# Mutating a nanobody against a DUF503 domain-containing protein

The target was a DUF503 domain-containing protein from Phycisphaerales: MFIGVLQFELVVPGSRSLKDKRRVVKSVKDRLHREHMVSVAEVEALEHHRLAVMGLACVSNSTTHINSVLDRITEKLRSLRDARLGDVAREVLHGDHLPHAAETPGEAPEPLWTEDERRAEPQDPTA

The starting nanobody, numbered sequentially along its chain, was: QVQLQESGGGLVQAGGSLRLSCAASGNTDSTLSMGWYRQAPGKEREFVAAISSIDYTRYADSVKGRFTISRDNAKNTVYLQMNSLKPEDTAVYYCASRFSQYWGQGTQVTVSS

The predicted pose of the binder on its target:
């Protein structure tokens, strides 16, 4: 498993309020979500009227695919008209290098499934 | 490629001041975001301050009101003005690109009581 990460700044020079910035940020997020299977959020500078610091992630079994997606996203961000791409950085994480839940002493991670989601119907013995 | 070189560290008494400098080379066209981090012996590296491409600044709670990050675009240099220094500020201070792609070598800051 591989995880693609992109961190970037969006500069909104025409913004005069937090509301103006958030409208532009939402528009960028909606555009990215229409074409890409990614998680994207504003992660820093939440109170700034003209700057949004963004985080983006995607998962794949192929680093080639991740880099292709991040390249296309970066190109789209560079072509924006109502915002400007500031600083940008990418990283590809390998799943083998991530901590596994339950191997570290301390608080256990939240289960991925609820009890209802884990419960399978009993198998019919004659099936 | 970007290369970062810190300077200005040293020994100072509590309540004193220091100014750290970070000279960037290899960046000719645009101002990048930059940050300062620090690591005390036996502790994890921690965020101190950052400056965005549009000079928006952020600080760790432990340094707000005492430290000021700034930039001189003509010199490709980022500064950390550290005032009202405390012994708890003793650490190796690192300059880095904001998203941690490039790191300097570090400069030692020691605050004596």
């Amino acid at each position: 498993m591989f995880i693609g990460v992109l961190q970037f700044e969006l500069v909104v020079p025409g913004s005069r309020s937090l509301k103006d910035k958030r409208r532009v940020v939402k528009s960028v997020k909606d555009r990215l979500h229409r074409e890409h299977m990614v998680s994207v959020a504003e992660v820093e500078a939440l109170e700034h009227h003209r700057l949004a610091v963004m985080g983006l992630a995607c998962v794949s079994n192929s680093t080639t695919h991740i880099n292709s997606v991040l390249d296309r996203i970066t190109e789209k961000l560079r072509s924006l008209r109502d915002a400007r791409l500031g600083d940008v950085a990418r990283e590809v994480l390998h799943g083998d290098h991530l901590p596994h839940a339950a191997e570290t002493p301390g608080e256990a991670p939240e289960p991925l499934w609820t009890e209802d989601e884990r419960r399978a119907e009993p198998q019919d013995p004659t099936a | 490629q970007v290369q970062l070189q810190e300077s200005g560290g040293g020994l100072v008494q509590a309540g004193g001041s220091l100014r750290l400098s970070c000279a960037a080379s290899g960046n000719t066209d645009s101002t990048l975001s930059m940050g300062w981090y620090r690591q005390a012996p036996g502790k994890e590296r921690e965020f101190v301050a950052a400056i965005s491409s549009i000079d928006y600044t952020r600080y760790a709670d432990s340094v707000k009101g005492r430290f000021t990050i700034s930039r001189d675009n003509a010199k490709n240099t980022v500064y950390l003005q550290m005032n009202s220094l405390k012994p708890e500020d003793t650490a190796v201070y690192y300059c880095a690109s904001r998203f941690s792609q490039y790191w300097g070598q570090g400069t030692q800051v020691t605050v004596s009581s």

All the complexes here were computer models, and the binding outcomes were predicted from them rather than measured.

## Step 1: L32N/Y56T

L32N/Y56T was expected to weaken the complex greatly. In the starting nanobody, our first reference, Leu32 of CDR1 only grazed target Asp87, while Tyr56 of CDR2 lay against target Ala45, His48 and Leu51. The variant could not be placed reliably. Losing the tyrosine's broad ring may have cost packing, but the mutations came together, so neither could be singled out.

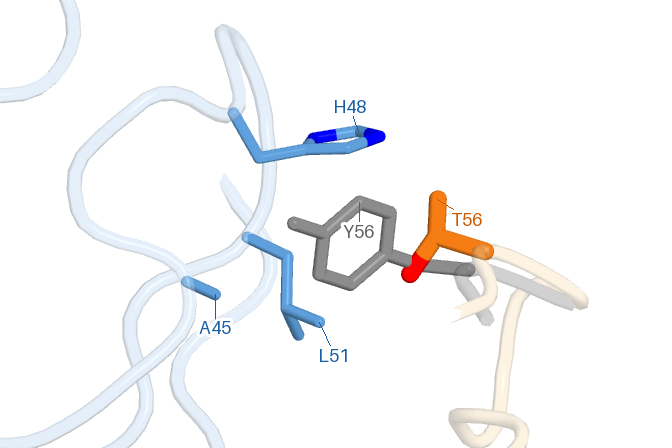
Y56T beside target Ala45, His48 and Leu51, with the old side chain gray, the new one orange and target residues blue. In every panel, a dashed line is a polar contact in that particular model; the text counts only contacts that most of the models share.

## Step 2: I54F

Predicted engagement of the target by the I54F variant intensified sharply. Ile54, in CDR2, had rested on target Val11 alone. Phenylalanine reached across the target's strands, covering Glu9, Leu10 and Val11 along with Arg84, Leu85 and Gly86. A large, flat ring probably suited this patch because glycine leaves the backbone exposed.

Nearby, binder Ser33 gained a hydrogen bond to target Glu9, and binder Ser52 and Ser53 settled against target Leu51 and Gly86, respectively. This variant became the reference.

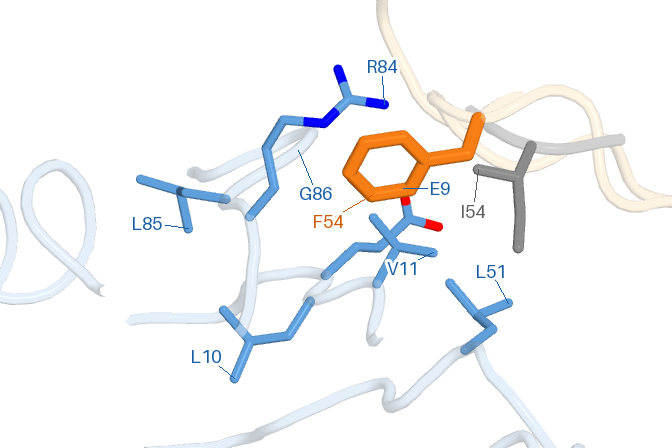
I54F with target Glu9 to Val11 and Arg84 to Gly86.

## Step 3: R58K/F99L

Following R58K/F99L, the modeled complex was more stable. In CDR2, Lys58 preserved arginine's salt bridge to target Glu44. In CDR3, Leu99 kept the backbone hydrogen bond to target Gln7 and the packing against Gln7, Phe8 and Asp87, but gave up phenylalanine's contacts with Glu9 and Val53.

The nanobody also shifted, and these contacts did not explain the gain. Both mutations joined I54F in the reference.

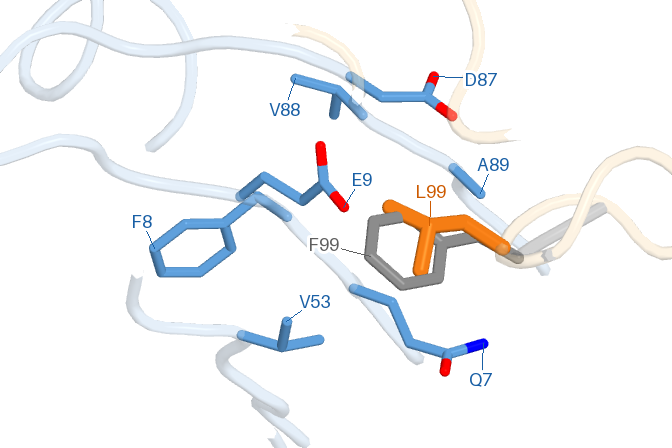
F99L near target Gln7, Phe8 and Asp87, with the old binder overlaid on the new pose.

## Step 4: F54I/K58R

Restoring the original residues with F54I/K58R strongly destabilized the predicted complex. Ile54 touched only target Val11 and Leu51, and Arg58 did not keep lysine's salt bridge to target Glu44. As the binder moved, its Ser52 and Ser53 lost contacts too. Arginine had formed that bridge earlier, so its loss may have reflected the altered pose.

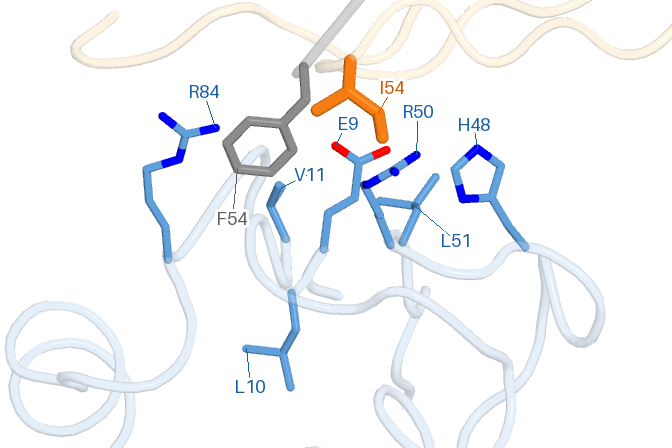
F54I among target Glu9, Val11, Leu51 and Arg84.

## Step 5: T57M

For predicted binding, T57M was roughly neutral. Neither threonine nor the longer, more hydrophobic methionine made a lasting target contact from this CDR2 position, so there was presumably little to gain or lose. The reference kept Thr57.

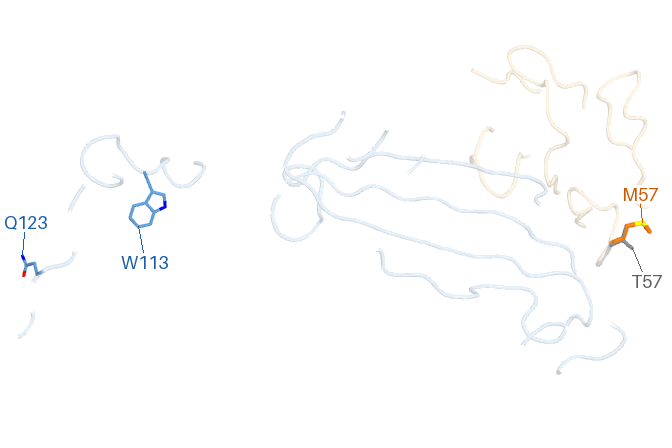
T57M with target Trp113 and Gln123.

## Step 6: F54S

F54S was expected to leave the complex much weaker. Ser54 still touched target Val11 and formed a hydrogen bond to Arg84, but the rest of the ring's packing disappeared. The binder shifted, its Ser52 and Tyr56 leaving target Leu51 and its Leu99 no longer packing against target Gln7. A small polar group apparently could not replace a broad nonpolar surface.

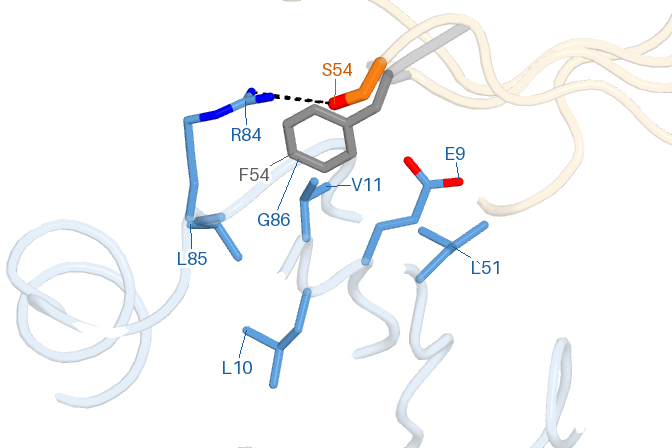
F54S with target Val11, Leu51, Arg84 and Gly86.

## Step 7: D55V/S100L

With D55V/S100L, computed engagement of the target waned steeply. Asp55 in CDR2 had no persistent partner, and Ser100 in CDR3 merely brushed target Ala89. Both polar residues became hydrophobic, and no dependable pose emerged. The sparse original contacts did not explain the loss, though a change in loop shape was one possibility.

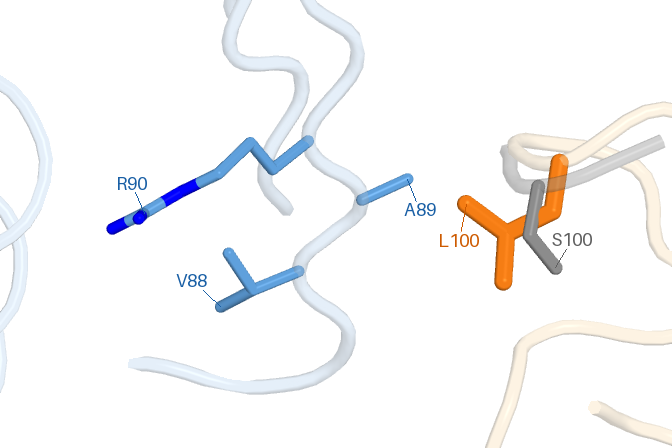
S100L near target Val88, Ala89 and Arg90, with the variant overlaid on the reference pose.

## Step 8: L32R/S33Y

After L32R/S33Y in CDR1, the modeled complex was less stable. Arg32 replaced leucine's glancing contact with a backbone hydrogen bond to target Asp87. Tyr33 kept serine's contacts with Asp87 and lay against target Glu9 and Glu44, but hydrogen-bonded to Glu44 instead of Glu9.

The pose changed as well. Binder Ser53 gained a hydrogen bond to target Asp87, while binder Phe54 left target Glu9 and Leu10 and met Leu51. The bulkier pair may have made its new contacts at the ring's expense.

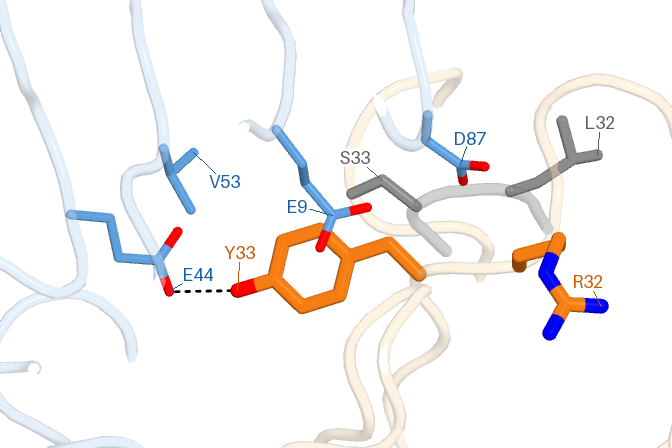
L32R/S33Y with target Glu9, Glu44, Val53 and Asp87.

## Step 9: L32K

The predicted outcome of L32K was a severely destabilized complex. Where leucine had only skimmed target Asp87, Lys32 made a backbone hydrogen bond to it. A positive charge might look attractive beside an aspartate, but no salt bridge appeared. The contacts left the loss unexplained; perhaps leucine helped support CDR1.

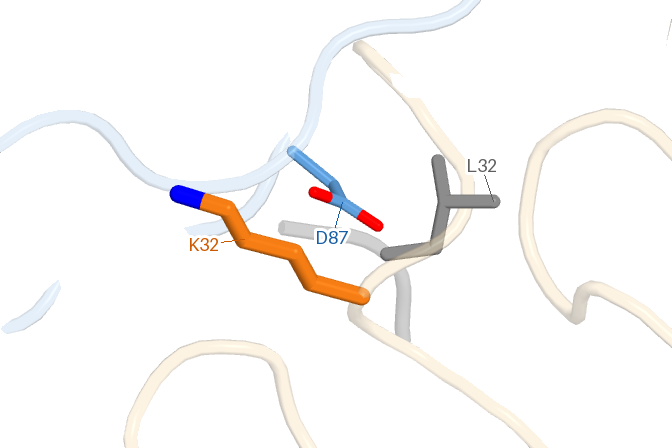
L32K beside target Asp87.

## Step 10: S53R/D55S

For modeled binding, S53R/D55S was highly detrimental. Binder Ser53 had fitted against target Gly86 and Asp87, hydrogen-bonding to Glu9 and to the backbone of Asp87, whereas binder Asp55 had no regular contact. The variant found no convincing placement. Arginine was plausibly too large for the serine's niche despite the acidic neighbors, although D55S could also have contributed.

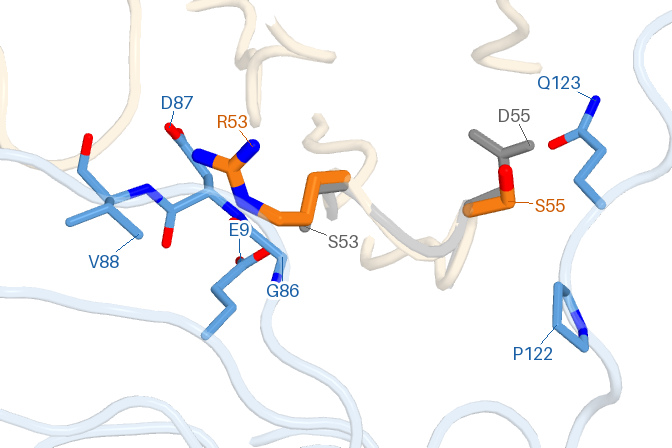
S53R/D55S near target Glu9, Gly86 and Asp87, with the variant overlaid on the reference pose.

## Step 11: T57N

T57N was expected to leave binding about unchanged. Threonine had no steady partner, while Asn57, in a shifted pose, formed a backbone-to-backbone hydrogen bond with target Gln123. That residue lay near the target's C-terminus, where flexibility might make such a bond worth little. Thr57 stayed in the reference.

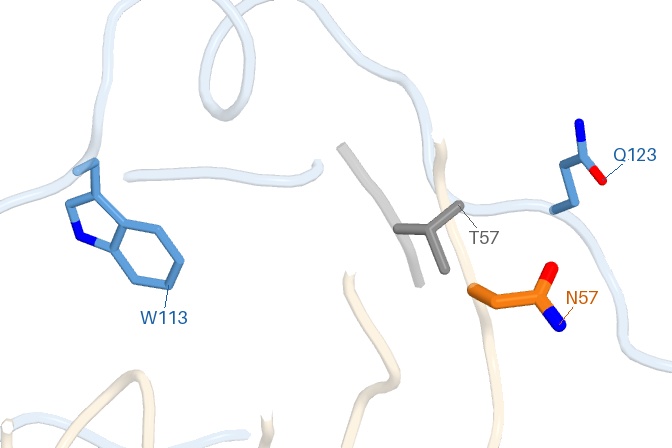
T57N with target Trp113 and Gln123.

## Step 12: S53Y/F54M

Predicted engagement by the S53Y/F54M variant fell a long way, and its pose was uncertain. The pair removed both the serine that bonded to target Glu9 and Asp87 and the ring that stretched from target Val11 to Gly86. Tyrosine may have crowded the strands, and flexible methionine may have covered them poorly, but the effects could not be separated.

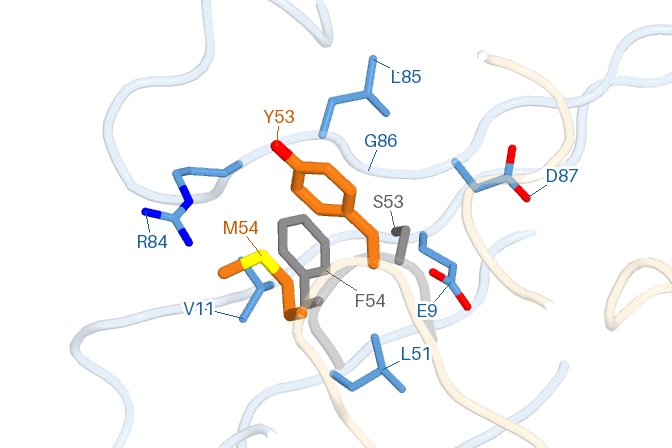
S53Y/F54M near target Glu9, Val11, Gly86 and Asp87, with the variant overlaid on the reference pose.

## Step 13: Y56F

Following Y56F, the computed complex was about equally stable. Phe56 retained tyrosine's packing against target Val11, His48 and Leu51 and also touched Arg50. This suggested that the ring did the useful work and the hydroxyl was dispensable. With no clear gain, the reference kept Tyr56.

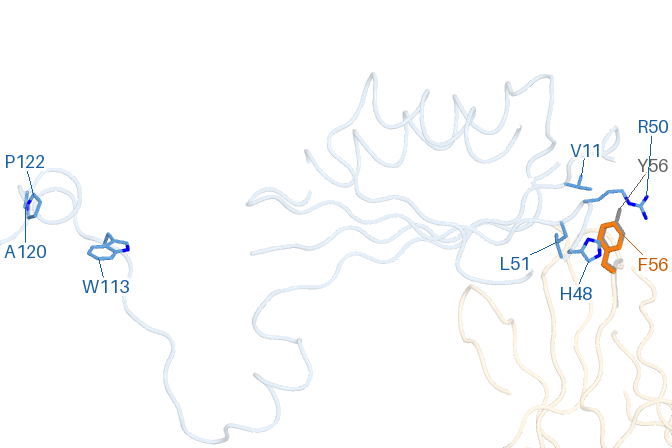
Y56F with target Val11, His48, Arg50 and Leu51.

## Step 14: F54I

F54I on its own greatly destabilized the modeled complex. As in step 4, isoleucine reached just target Val11 and Leu51, abandoning the ring's wider footprint. The binder moved, its Ser33 lost the hydrogen bond to target Glu9, and its Ser52 and Ser53 came off target Leu51 and Gly86.

These were the very contacts gained in step 2, which suggested that Phe54 also held its neighbors in place.

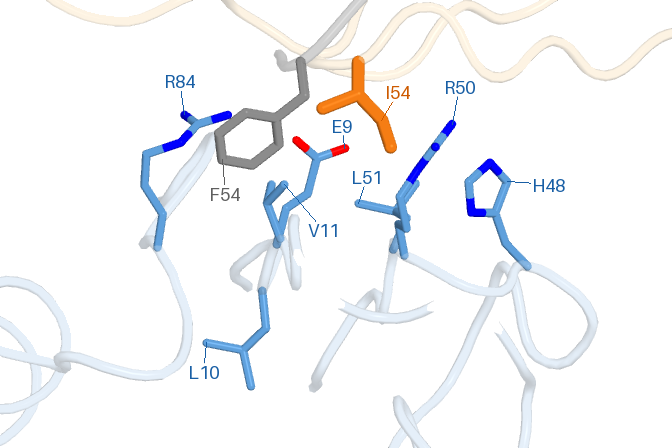
F54I with target Glu9, Leu10, Val11 and Leu51.

## Step 15: L32R/S53Y

For predicted binding, L32R/S53Y was very harmful. Binder Leu32 had lightly touched target Asp87, and binder Ser53 had bonded to both Glu9 and Asp87. No trustworthy pose showed what replaced those contacts. Every bulky replacement of Ser53 so far had accompanied a large loss, consistent with crowding, but always alongside another mutation.

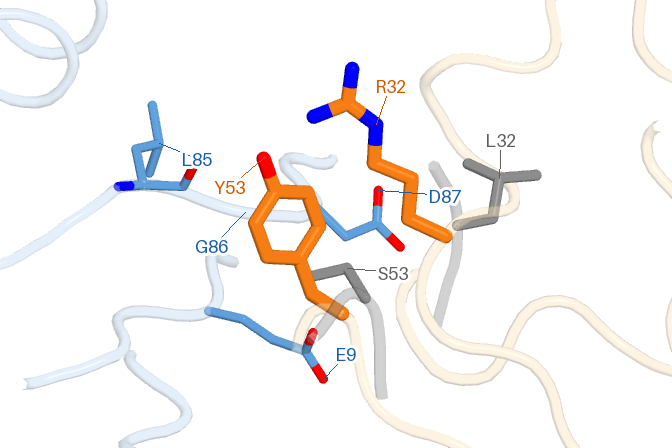
L32R/S53Y near target Glu9, Gly86 and Asp87, with the variant overlaid on the reference pose.

## Step 16: Y56L

Y56L was expected to weaken the complex. Leu56 held on to target His48 and Leu51 but lost tyrosine's contact with Val11. The pose shifted, bringing binder Phe54 against target Leu51. Since phenylalanine had been tolerated here, the site seemed to need the reach and flatness of a ring as well as a nonpolar surface.

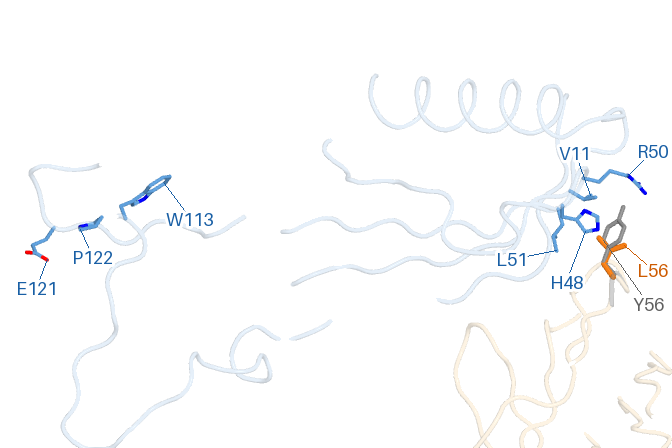
Y56L with target Val11, His48, Arg50 and Leu51.

## Step 17: F54Y/R98L

Modeled engagement by the F54Y/R98L variant dropped sharply. Tyr54 stayed against target Val11, Arg84 and Gly86 but left Glu9 and Leu10. It hydrogen-bonded to the backbone of target Leu85 and, through its own backbone, to Arg119. In CDR3, Leu98 traded arginine's salt bridge with target Glu44 for contact with Leu112.

In the altered pose, binder Ser33 exchanged packing against target Asp87 for a hydrogen bond, and binder Ser52 and Tyr56 left target Leu51. The lost charge, the added hydroxyl or both could have been responsible.

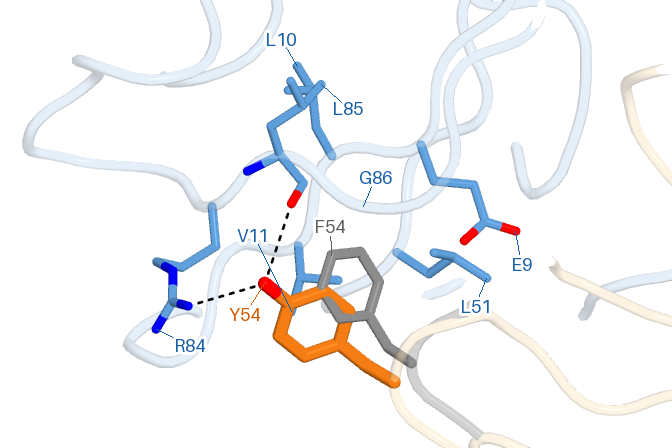
F54Y with target Val11, Arg84, Leu85 and Gly86.

## Step 18: S33R/Y56R

After S33R/Y56R, the predicted complex was far less stable, with no well-defined pose. Binder Ser33 had hydrogen-bonded to target Glu9 and Asp87, and binder Tyr56 had covered target Val11, His48 and Leu51. Long, charged arginine probably imitated neither the compact serine nor the aromatic ring well, though each mutation's share remained unknown.

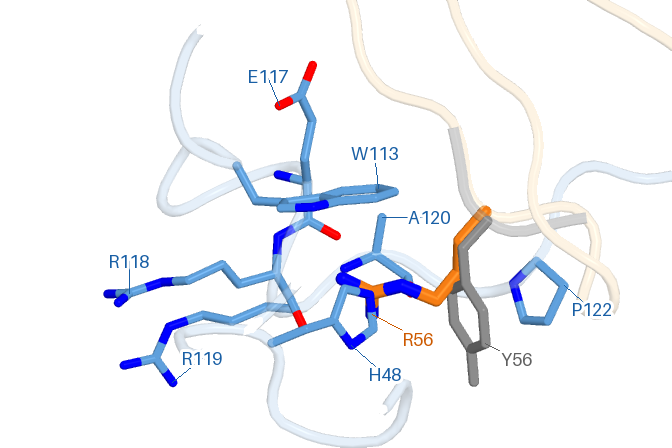
Y56R near target His48, Trp113 and Arg119, with the variant overlaid on the reference pose.

## I54F/R58K/F99L and what the target favored

The best design overall carried I54F/R58K/F99L and was predicted to bind far better than the starting nanobody, with moderate confidence in its interface. Its sequence was: QVQLQESGGGLVQAGGSLRLSCAASGNTDSTLSMGWYRQAPGKEREFVAAISSFDYTKYADSVKGRFTISRDNAKNTVYLQMNSLKPEDTAVYYCASRLSQYWGQGTQVTVSS

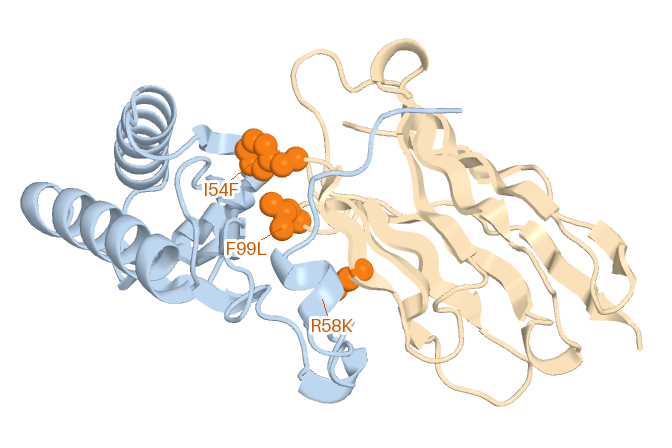
The whole complex, with the target pale blue, the binder pale orange and the I54F/R58K/F99L side chains as orange spheres.

So what did this target want? Above all, the predictions favored phenylalanine at binder position 54, spanning the target strands around Val11 and Gly86. They also favored an aromatic ring, tyrosine or phenylalanine, at binder position 56, against target Val11, His48 and Leu51.

Around those rings, the best model used small hydrogen-bonding serines at binder positions 33 and 53 to meet target Glu9 and Asp87, and the binder's positive Lys58 and Arg98 to pair with target Glu44. Binder Leu99 supplied nonpolar packing near target Gln7 and Phe8. These preferences were less certain, because those positions were only mutated in pairs. Binder position 57 tolerated change without benefit.

The predictions argued against shrinking either ring and against lysine at binder position 32. More tentatively, they disfavored enlarging the binder's Ser33 or Ser53, removing its Arg98 charge, or making its Asp55 and Ser100 both hydrophobic. New hydrogen bonds did not rescue predicted binding in variants that disturbed the aromatic packing.